Mutating a nanobody against the Clostridium Veg protein

The target was the Veg protein from Clostridium: MELNKTIATIKKDIQNHLGEKVTLKANGGRKKILVNDGVIESVHPSIFVVRLENDTQRTVTYSYSDVLTKTVLLYYPV

The starting nanobody, numbered sequentially along its chain, was: EVQLVESGGGLVQAGGSLRLSCVASGIISSDSRLAWYRQPPGNERDWVATININGPYYADSVKGRFTVSRDNAKNTLYLQMNSLEPEDTATYYCWDRDNKIWGQGTLVTVSS

This is the structural model for those sequences.
């Protein structure tokens, strides 16, 4: 199914970057952009967790649906 | 140029243990980004475990039972599988993310 395949592709991409740096840009509407740098710390069936580089005691959690709907954008350094 | 060859698969009873090996023709180091995936019969390939410079990572379904490790001197990636369950039945593949190379796979069958 188209939607399930798209979620599966997003999940695979995130899994391939476990333990690697990522930039998260949360597109909050009304031209708000929240930018966080972190390391992908874990992946789970519906969600993934990023540990923030600027405060390693803190994590943020997003669902794969959040990526699908572009609620959060992921950028990987090359 | 880099090749990966898995071995160690076989038939094992539930509750048993098995150690898979993946020998690389290239050099493996602490910076290498390596993973195990598995493909159950009739299903898509699923992620199992990853090892890179920041540590090992595991899928929830195998956490506490499986251990990924590497021996850089032997250019070998390992997957120690304990407390095996029938759901672990699959062809297991190693993945080298740096070179984007899959191994050919080794079959693990867990009988009840």
């Amino acid at each position: 199914m188209e939607l399930n395949k798209t979620i599966a592709t997003i999940k695979k991409d995130i899994q391939n970057h476990l333990g690697e740096k990522v930039t998260l840009k949360a597109n909050g509407g009304r031209k708000k952009i929240l930018v966080n740098d972190g390391v992908i710390e874990s992946v789970h069936p519906s969600i993934f967790v990023v540990r923030l580089e600027n405060d390693t005691q803190r994590t943020v959690t997003y669902s794969y649906s959040d990526v699908l709907t572009k609620t959060v954008l992921l950028y990987y350094p090359v | 140029e880099v090749q990966l060859v898995e071995s160690g698969g076989g038939l094992v009873q539930a509750g048993g243990s098995l150690r898979l090996s993946c020998v690389a023709s290239g050099i493996i180091s602490s910076d290498s980004r390596l993973a195990w995936y598995r493909q159950p019969p009739g299903n898509e390939r699923d992620w199992v475990a990853t090892i890179n410079i920041n540590g090992p990572y595991y899928a929830d379904s195998v956490k506490g039972r499986f251990t990924v490790s590497r021996d850089n001197a032997k250019n070998t990636l390992y997957l120690q599988m304990n407390s095996l369950e029938p759901e672990d039945t699959a062809t297991y593949y190693c993945w080298d993310r740096d070179n984007k190379i899959w191994g050919q796979g080794t079959l693990v069958t867990v009988s009840s």

All structures and changes in binding described here were predicted by computer, and none was measured in the laboratory.

The first variant put leucine in place of Asn54 and asparagine in place of Tyr57, both in the binder's CDR2 loop. Neither original residue had assignable contacts, because the starting design could not be placed reliably on the target. In this variant, the predicted hold on the target was weaker. Its placement was also uncertain, and neither mutation could be blamed individually. The starting design remained the template, meaning the best design so far, on which each variant was built.

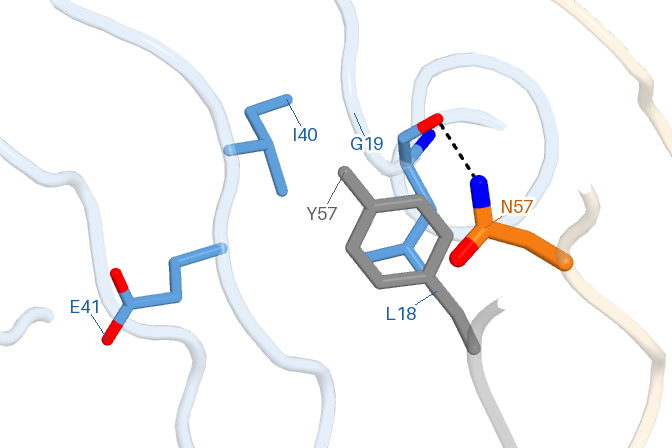
Asparagine (orange) in place of the binder's Tyr57 (gray), with target residues Leu18, Gly19, Ile40 and Glu41 in blue. Each close-up shows one of several predicted models, with close polar atoms joined by dashes; only those that persist from model to model count as bonds in the text.

Next came tyrosine in place of Asn54 and histidine in place of Arg97, a CDR3 residue whose partners were likewise unknown. Once these mutations were made, the binder was expected to grip more loosely than the template. No dependable structure emerged to explain why.

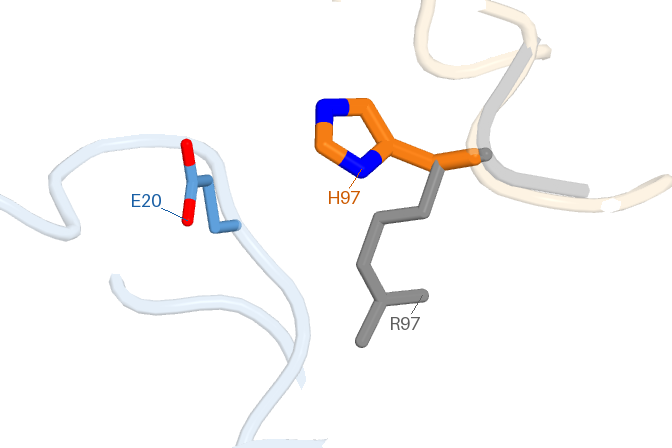
Histidine in place of Arg97, with the target's Glu20 and the old binder laid onto the new pose.

Tryptophan in place of Tyr57 was then tried alone, enlarging the aromatic side chain. This variant looked like a worse binder than the template in the prediction. The larger ring may have been harder to accommodate, but there were no trustworthy contacts to confirm that.

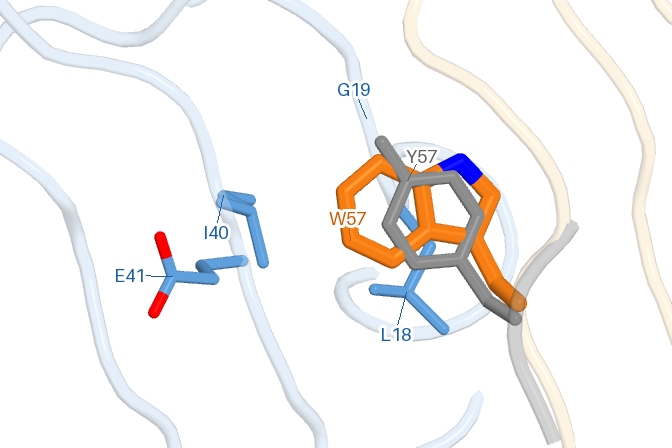
Tryptophan in place of Tyr57, with target residues Leu18, Gly19, Ile40 and Glu41.

Phenylalanine in place of Tyr57 kept the ring and removed only its hydroxyl. The mutation seemed inconsequential for predicted binding and was not kept. The model did, however, settle on a position for the binder, with Phe57 against the target's Leu18, Gly19 and Glu41. This suggested that the hydroxyl was dispensable.

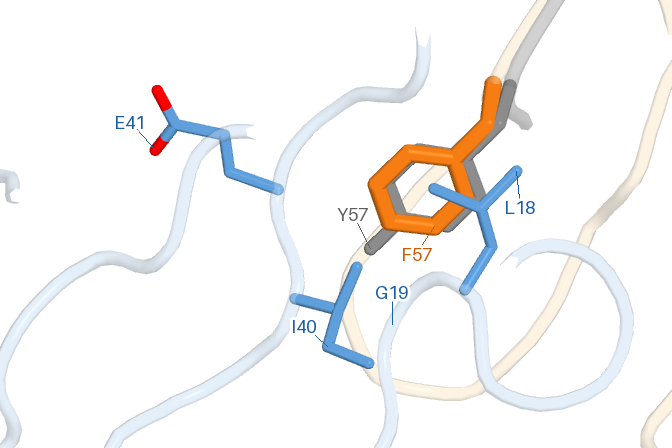
Phenylalanine in place of Tyr57, with target residues Leu18, Gly19, Ile40 and Glu41.

Tyrosine in place of Arg33, in CDR1, was combined with isoleucine in place of Tyr57. Neither old side chain had defined partners in the template. In this variant, the modelled hold on the target was weaker. The complex was uncertain, and the loss of a charge at one site could not be separated from the loss of a ring at the other.

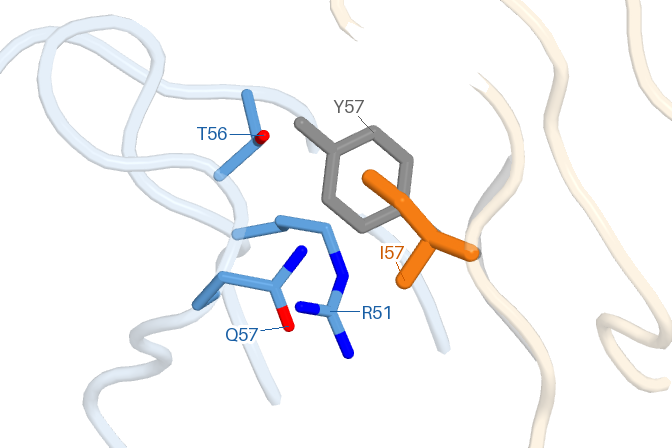
Isoleucine in place of Tyr57, with target residues Arg51, Thr56 and Gln57 and the old binder laid onto the new pose.

Phenylalanine in place of Asn52 exchanged a small polar CDR2 residue, also without known contacts, for a large nonpolar one. With this mutation, the binder was predicted to grip more loosely than the template. Added bulk or lost polarity could have been responsible, though the structure was too doubtful to tell.

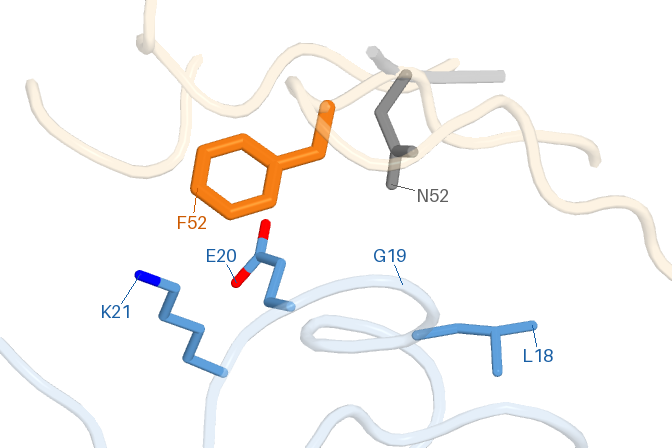
Phenylalanine in place of Asn52, with target residues Leu18, Gly19, Glu20 and Lys21.

Alanine in place of Ser32 removed a hydroxyl of unknown role from CDR1. The variant was modelled as neither a better nor a worse binder than the template, which stayed as it was. The binder's placement remained unresolved, so little could be learned about this position.

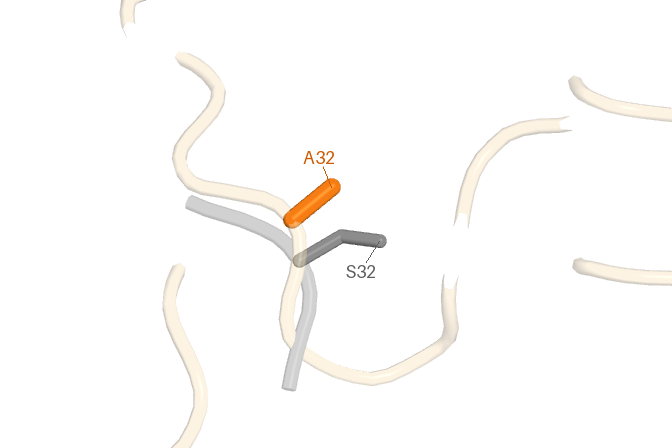
Alanine in place of Ser32, with no target residue close enough to be drawn.

Threonine in place of Asn52 offered a small, branched side chain with a hydroxyl instead of an amide. It appeared to matter little for computed binding and was not kept. No contacts could be assigned, but the comparison with phenylalanine suggested that position 52 tolerated a small polar residue better than a bulky ring.

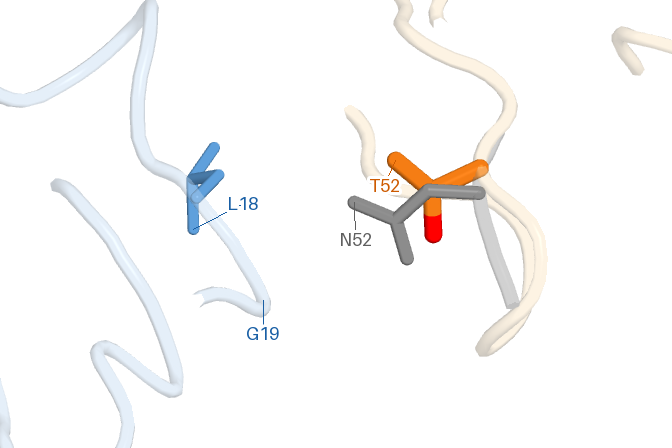
Threonine in place of Asn52, with target residues Leu18 and Gly19.

Phenylalanine in place of Tyr57 was next paired with glutamine in place of Arg97, still in the starting design with its undefined interface. In this variant, the predicted hold on the target was stronger, and it became the template. Phe57 rested against the target's Leu18 and Gly19, while Gln97 lay against the target's Asn16 and hydrogen bonded to its backbone. Since Phe57 alone had changed little, the shorter, uncharged residue at 97 apparently made the difference, although it may have needed the phenylalanine to do so.

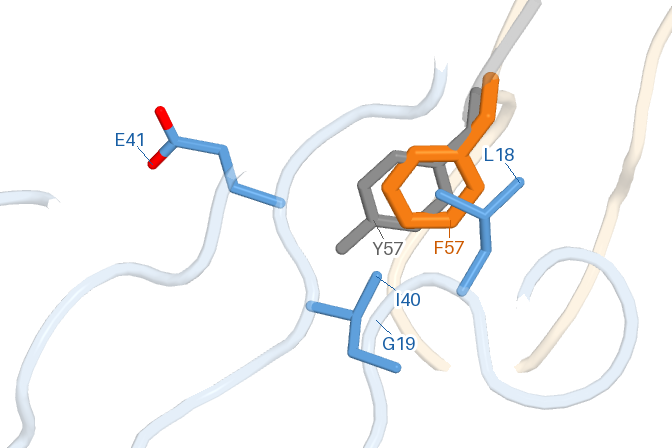
Phenylalanine in place of Tyr57 in the paired variant, with target residues Leu18, Gly19, Ile40 and Glu41.

Asparagine in place of Gln97 shortened by one methylene the side chain that had reached the backbone of the target's Asn16. Once this mutation was made, the binder was expected to grip more tightly than the template, and Asn97 was carried forward. It still touched Asn16 but now hydrogen bonded to Asp13, on the target's helix.

Contacts shifted elsewhere too. The binder's Arg33 came to lie against the target's Asn16 and His17, hydrogen bonding to the latter. The binder's Asp60 lost its contact and hydrogen bond with the target's His44, and the binder's Trp95 lost its hydrogen bond to Asn16. The gain may therefore have come from a better seating of the whole binder against the helix.

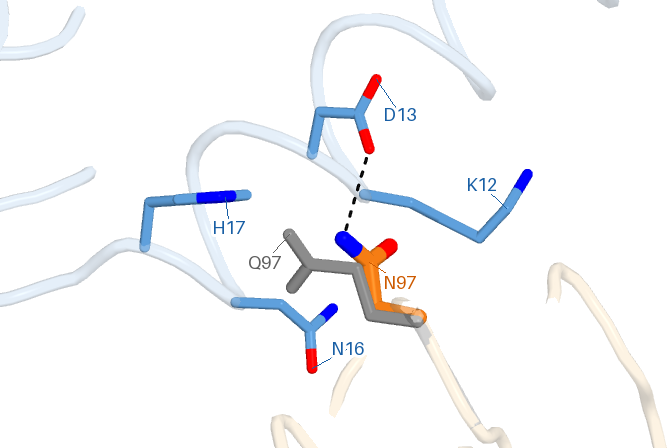
Asparagine in place of Gln97, with target residues Lys12, Asp13, Asn16 and His17 and the old binder laid onto the new pose.

Histidine in place of Ala35, in CDR1, was tried together with methionine in place of Asn54. Ala35 had only grazed the target's Asn16, while Asn54 had touched the target's Gly19 and hydrogen bonded to its backbone. In the prediction, this variant looked like a far worse binder than the template, and it no longer had a reliable position on the target. Crowding by histidine was one plausible cause, but neither mutation was tested alone.

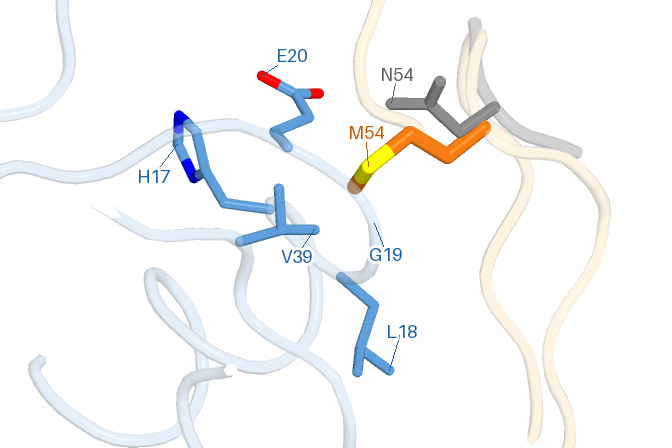
Methionine in place of Asn54, with target residues His17, Leu18, Gly19 and Glu20 and the variant laid onto the earlier design's pose.

Histidine in place of Arg33 altered a residue that lay against the target's Asn16, His17 and Glu20, with a hydrogen bond to His17 and a salt bridge to Glu20. The mutation seemed highly unfavorable to predicted binding, and the modelled complex became unreliable. Histidine, being shorter and mostly uncharged, probably could not replace arginine's pairing with the glutamate.

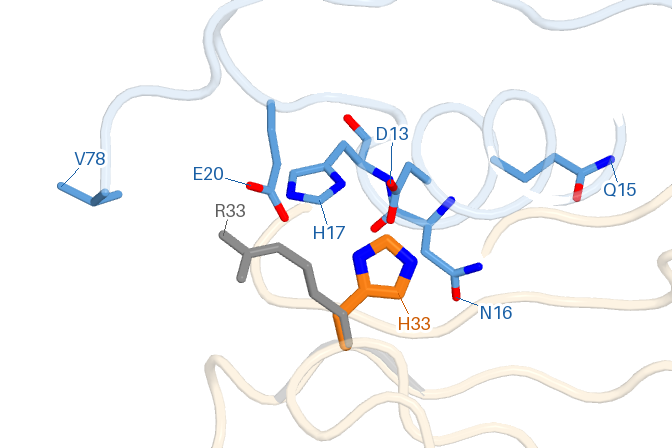
Histidine in place of Arg33, with target residues Asn16, His17 and Glu20 and the variant laid onto the earlier design's pose.

Alanine in place of Thr50 trimmed a CDR2 side chain that both touched and hydrogen bonded to the target's Asn16. In this variant, the computed hold on the target was far weaker, and no new contacts could be trusted. So large an effect from so small a change suggested that threonine's hydroxyl, its close fit against Asn16, or both were important.

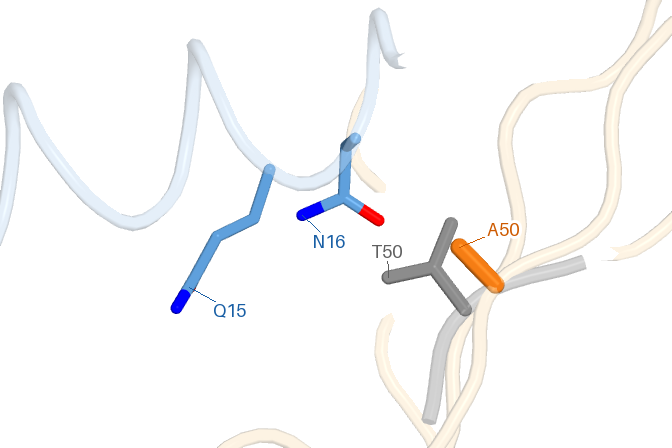
Alanine in place of Thr50, with target residues Gln15 and Asn16.

Isoleucine in place of Phe57 set a branched aliphatic side chain where the ring had covered the target's Leu18 and Gly19. With it, the binder was predicted to grip far more loosely than the template, and its placement became uncertain. Glycine leaves the backbone accessible, and a flat ring probably lay across that surface better than isoleucine could.

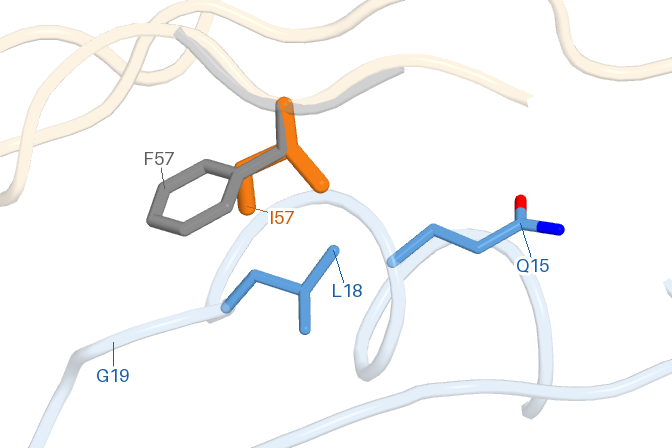
Isoleucine in place of Phe57, with target residues Gln15, Leu18 and Gly19 and the variant laid onto the earlier design's pose.

Serine in place of Arg33 put a small polar group where the arginine had spanned the target's Asn16, His17 and Glu20. This variant was modelled as a far worse binder than the template, without a dependable interface. Like histidine, serine could form hydrogen bonds in principle, so the position seemed to require arginine's reach or charge as well.

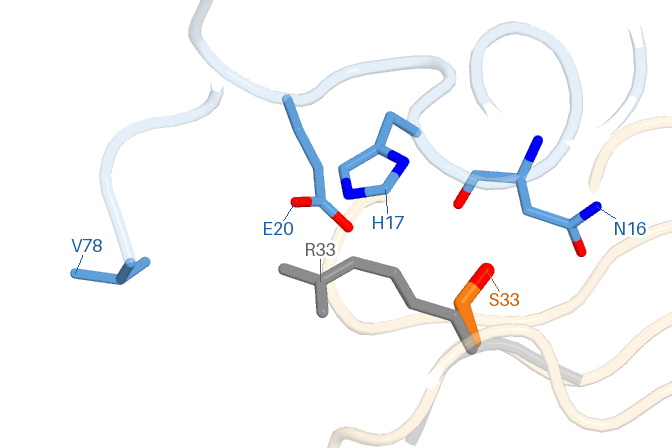
Serine in place of Arg33, with target residues Asn16, His17 and Glu20 and the variant laid onto the earlier design's pose.

Methionine in place of Phe57 exchanged the ring on the target's Leu18 and Gly19 for a flexible, unbranched, nonpolar chain. It appeared strongly unfavorable to computed binding, and the binder could not be positioned with any certainty. Together with the isoleucine result, this implied that hydrophobicity alone was insufficient and that the ring's shape mattered.

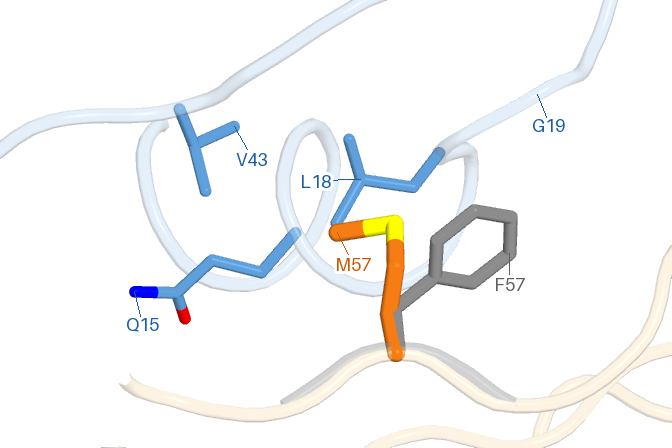
Methionine in place of Phe57, with target residues Gln15, Leu18, Gly19 and Val43 and the variant laid onto the earlier design's pose.

Lysine in place of Asn54 introduced a long, positively charged side chain where asparagine had hydrogen bonded to the backbone of the target's Gly19. In this variant, the predicted hold on the target was far stronger, and it became the template. Lys54 gave up the hydrogen bond but lay along both Gly19 and the neighboring Glu20. The wider contact and a positive charge near the glutamate may have outweighed that loss, although no salt bridge was seen for the lysine.

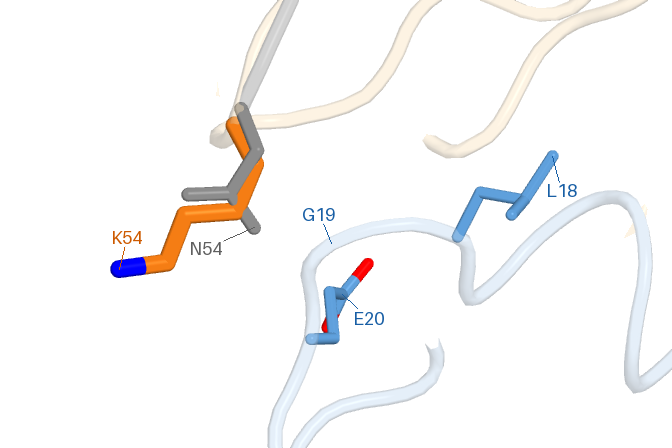
Lysine in place of Asn54, with target residues Leu18, Gly19 and Glu20.

Isoleucine in place of Pro56 changed a CDR2 residue that made no consistent contact with the target. Once this mutation was made, the binder was expected to grip about as tightly as the template, and proline was retained. Isoleucine found no lasting partner either, which probably explained the lack of effect.

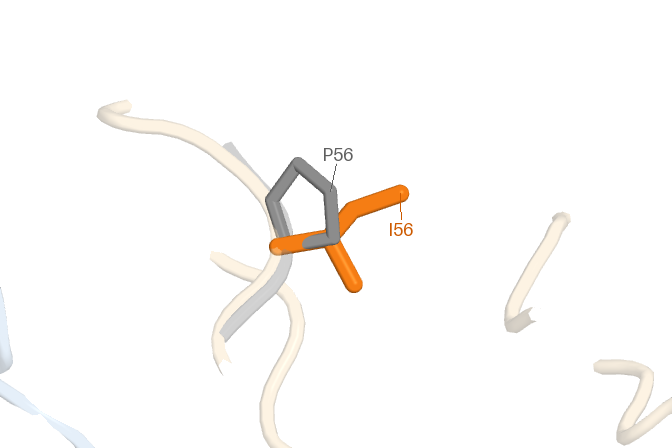
Isoleucine in place of Pro56, with no target residue close enough to be drawn.

The best design overall carried lysine in place of Asn54, phenylalanine in place of Tyr57 and asparagine in place of Arg97. It was predicted to bind far better than the starting nanobody, with a confidently modelled interface. Its sequence was: EVQLVESGGGLVQAGGSLRLSCVASGIISSDSRLAWYRQPPGNERDWVATINIKGPFYADSVKGRFTVSRDNAKNTLYLQMNSLEPEDTATYYCWDNDNKIWGQGTLVTVSS

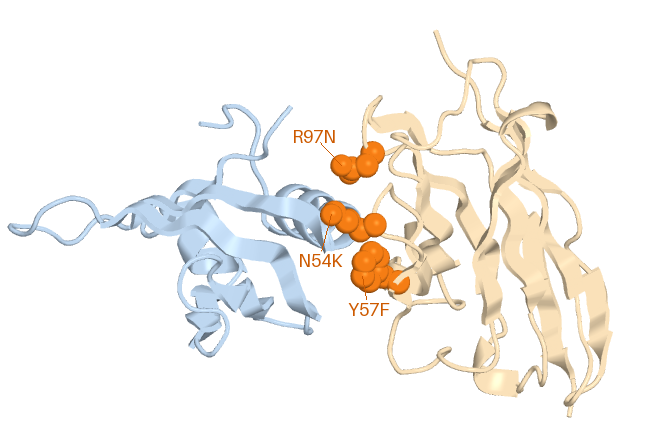
The final complex, with the target in pale blue, the binder in pale orange and the side chains that differ from the start as orange spheres.

The predictions favored a binder that covered the target from Lys12 to Glu20, where a helix led through a loop residue into a strand. The helix was met largely by polar side chains. The binder's Thr50 hydrogen bonded to the target's Asn16, and its Asn97, preferred over the longer glutamine, to Asp13. The binder's long, positive Arg33 linked the target's His17 and Glu20. At the loop and strand, the predictions favored a phenylalanine ring at binder position 57 over Leu18 and Gly19, and lysine at 54 beside Glu20. They also favored a small polar residue at 52, where asparagine hydrogen bonded to the target's Glu20 and to the backbone of Asn16 and Leu18.

Other binder residues supported the final interface but were never mutated, so their preferences remained untested. Tyr37 hydrogen bonded to the target's Gln15 and Asn16, Trp47 rested on its Gln15, Leu18 and Val43, and Lys100 formed a salt bridge with its Asp13. The binder's Tyr37, Trp95 and Trp102 all lay against the target's Lys12.

The changes to avoid, by these predictions, were shorter, uncharged residues at binder position 33, alanine at 50, a bulky ring at 52, and either an aliphatic chain or the larger tryptophan at 57.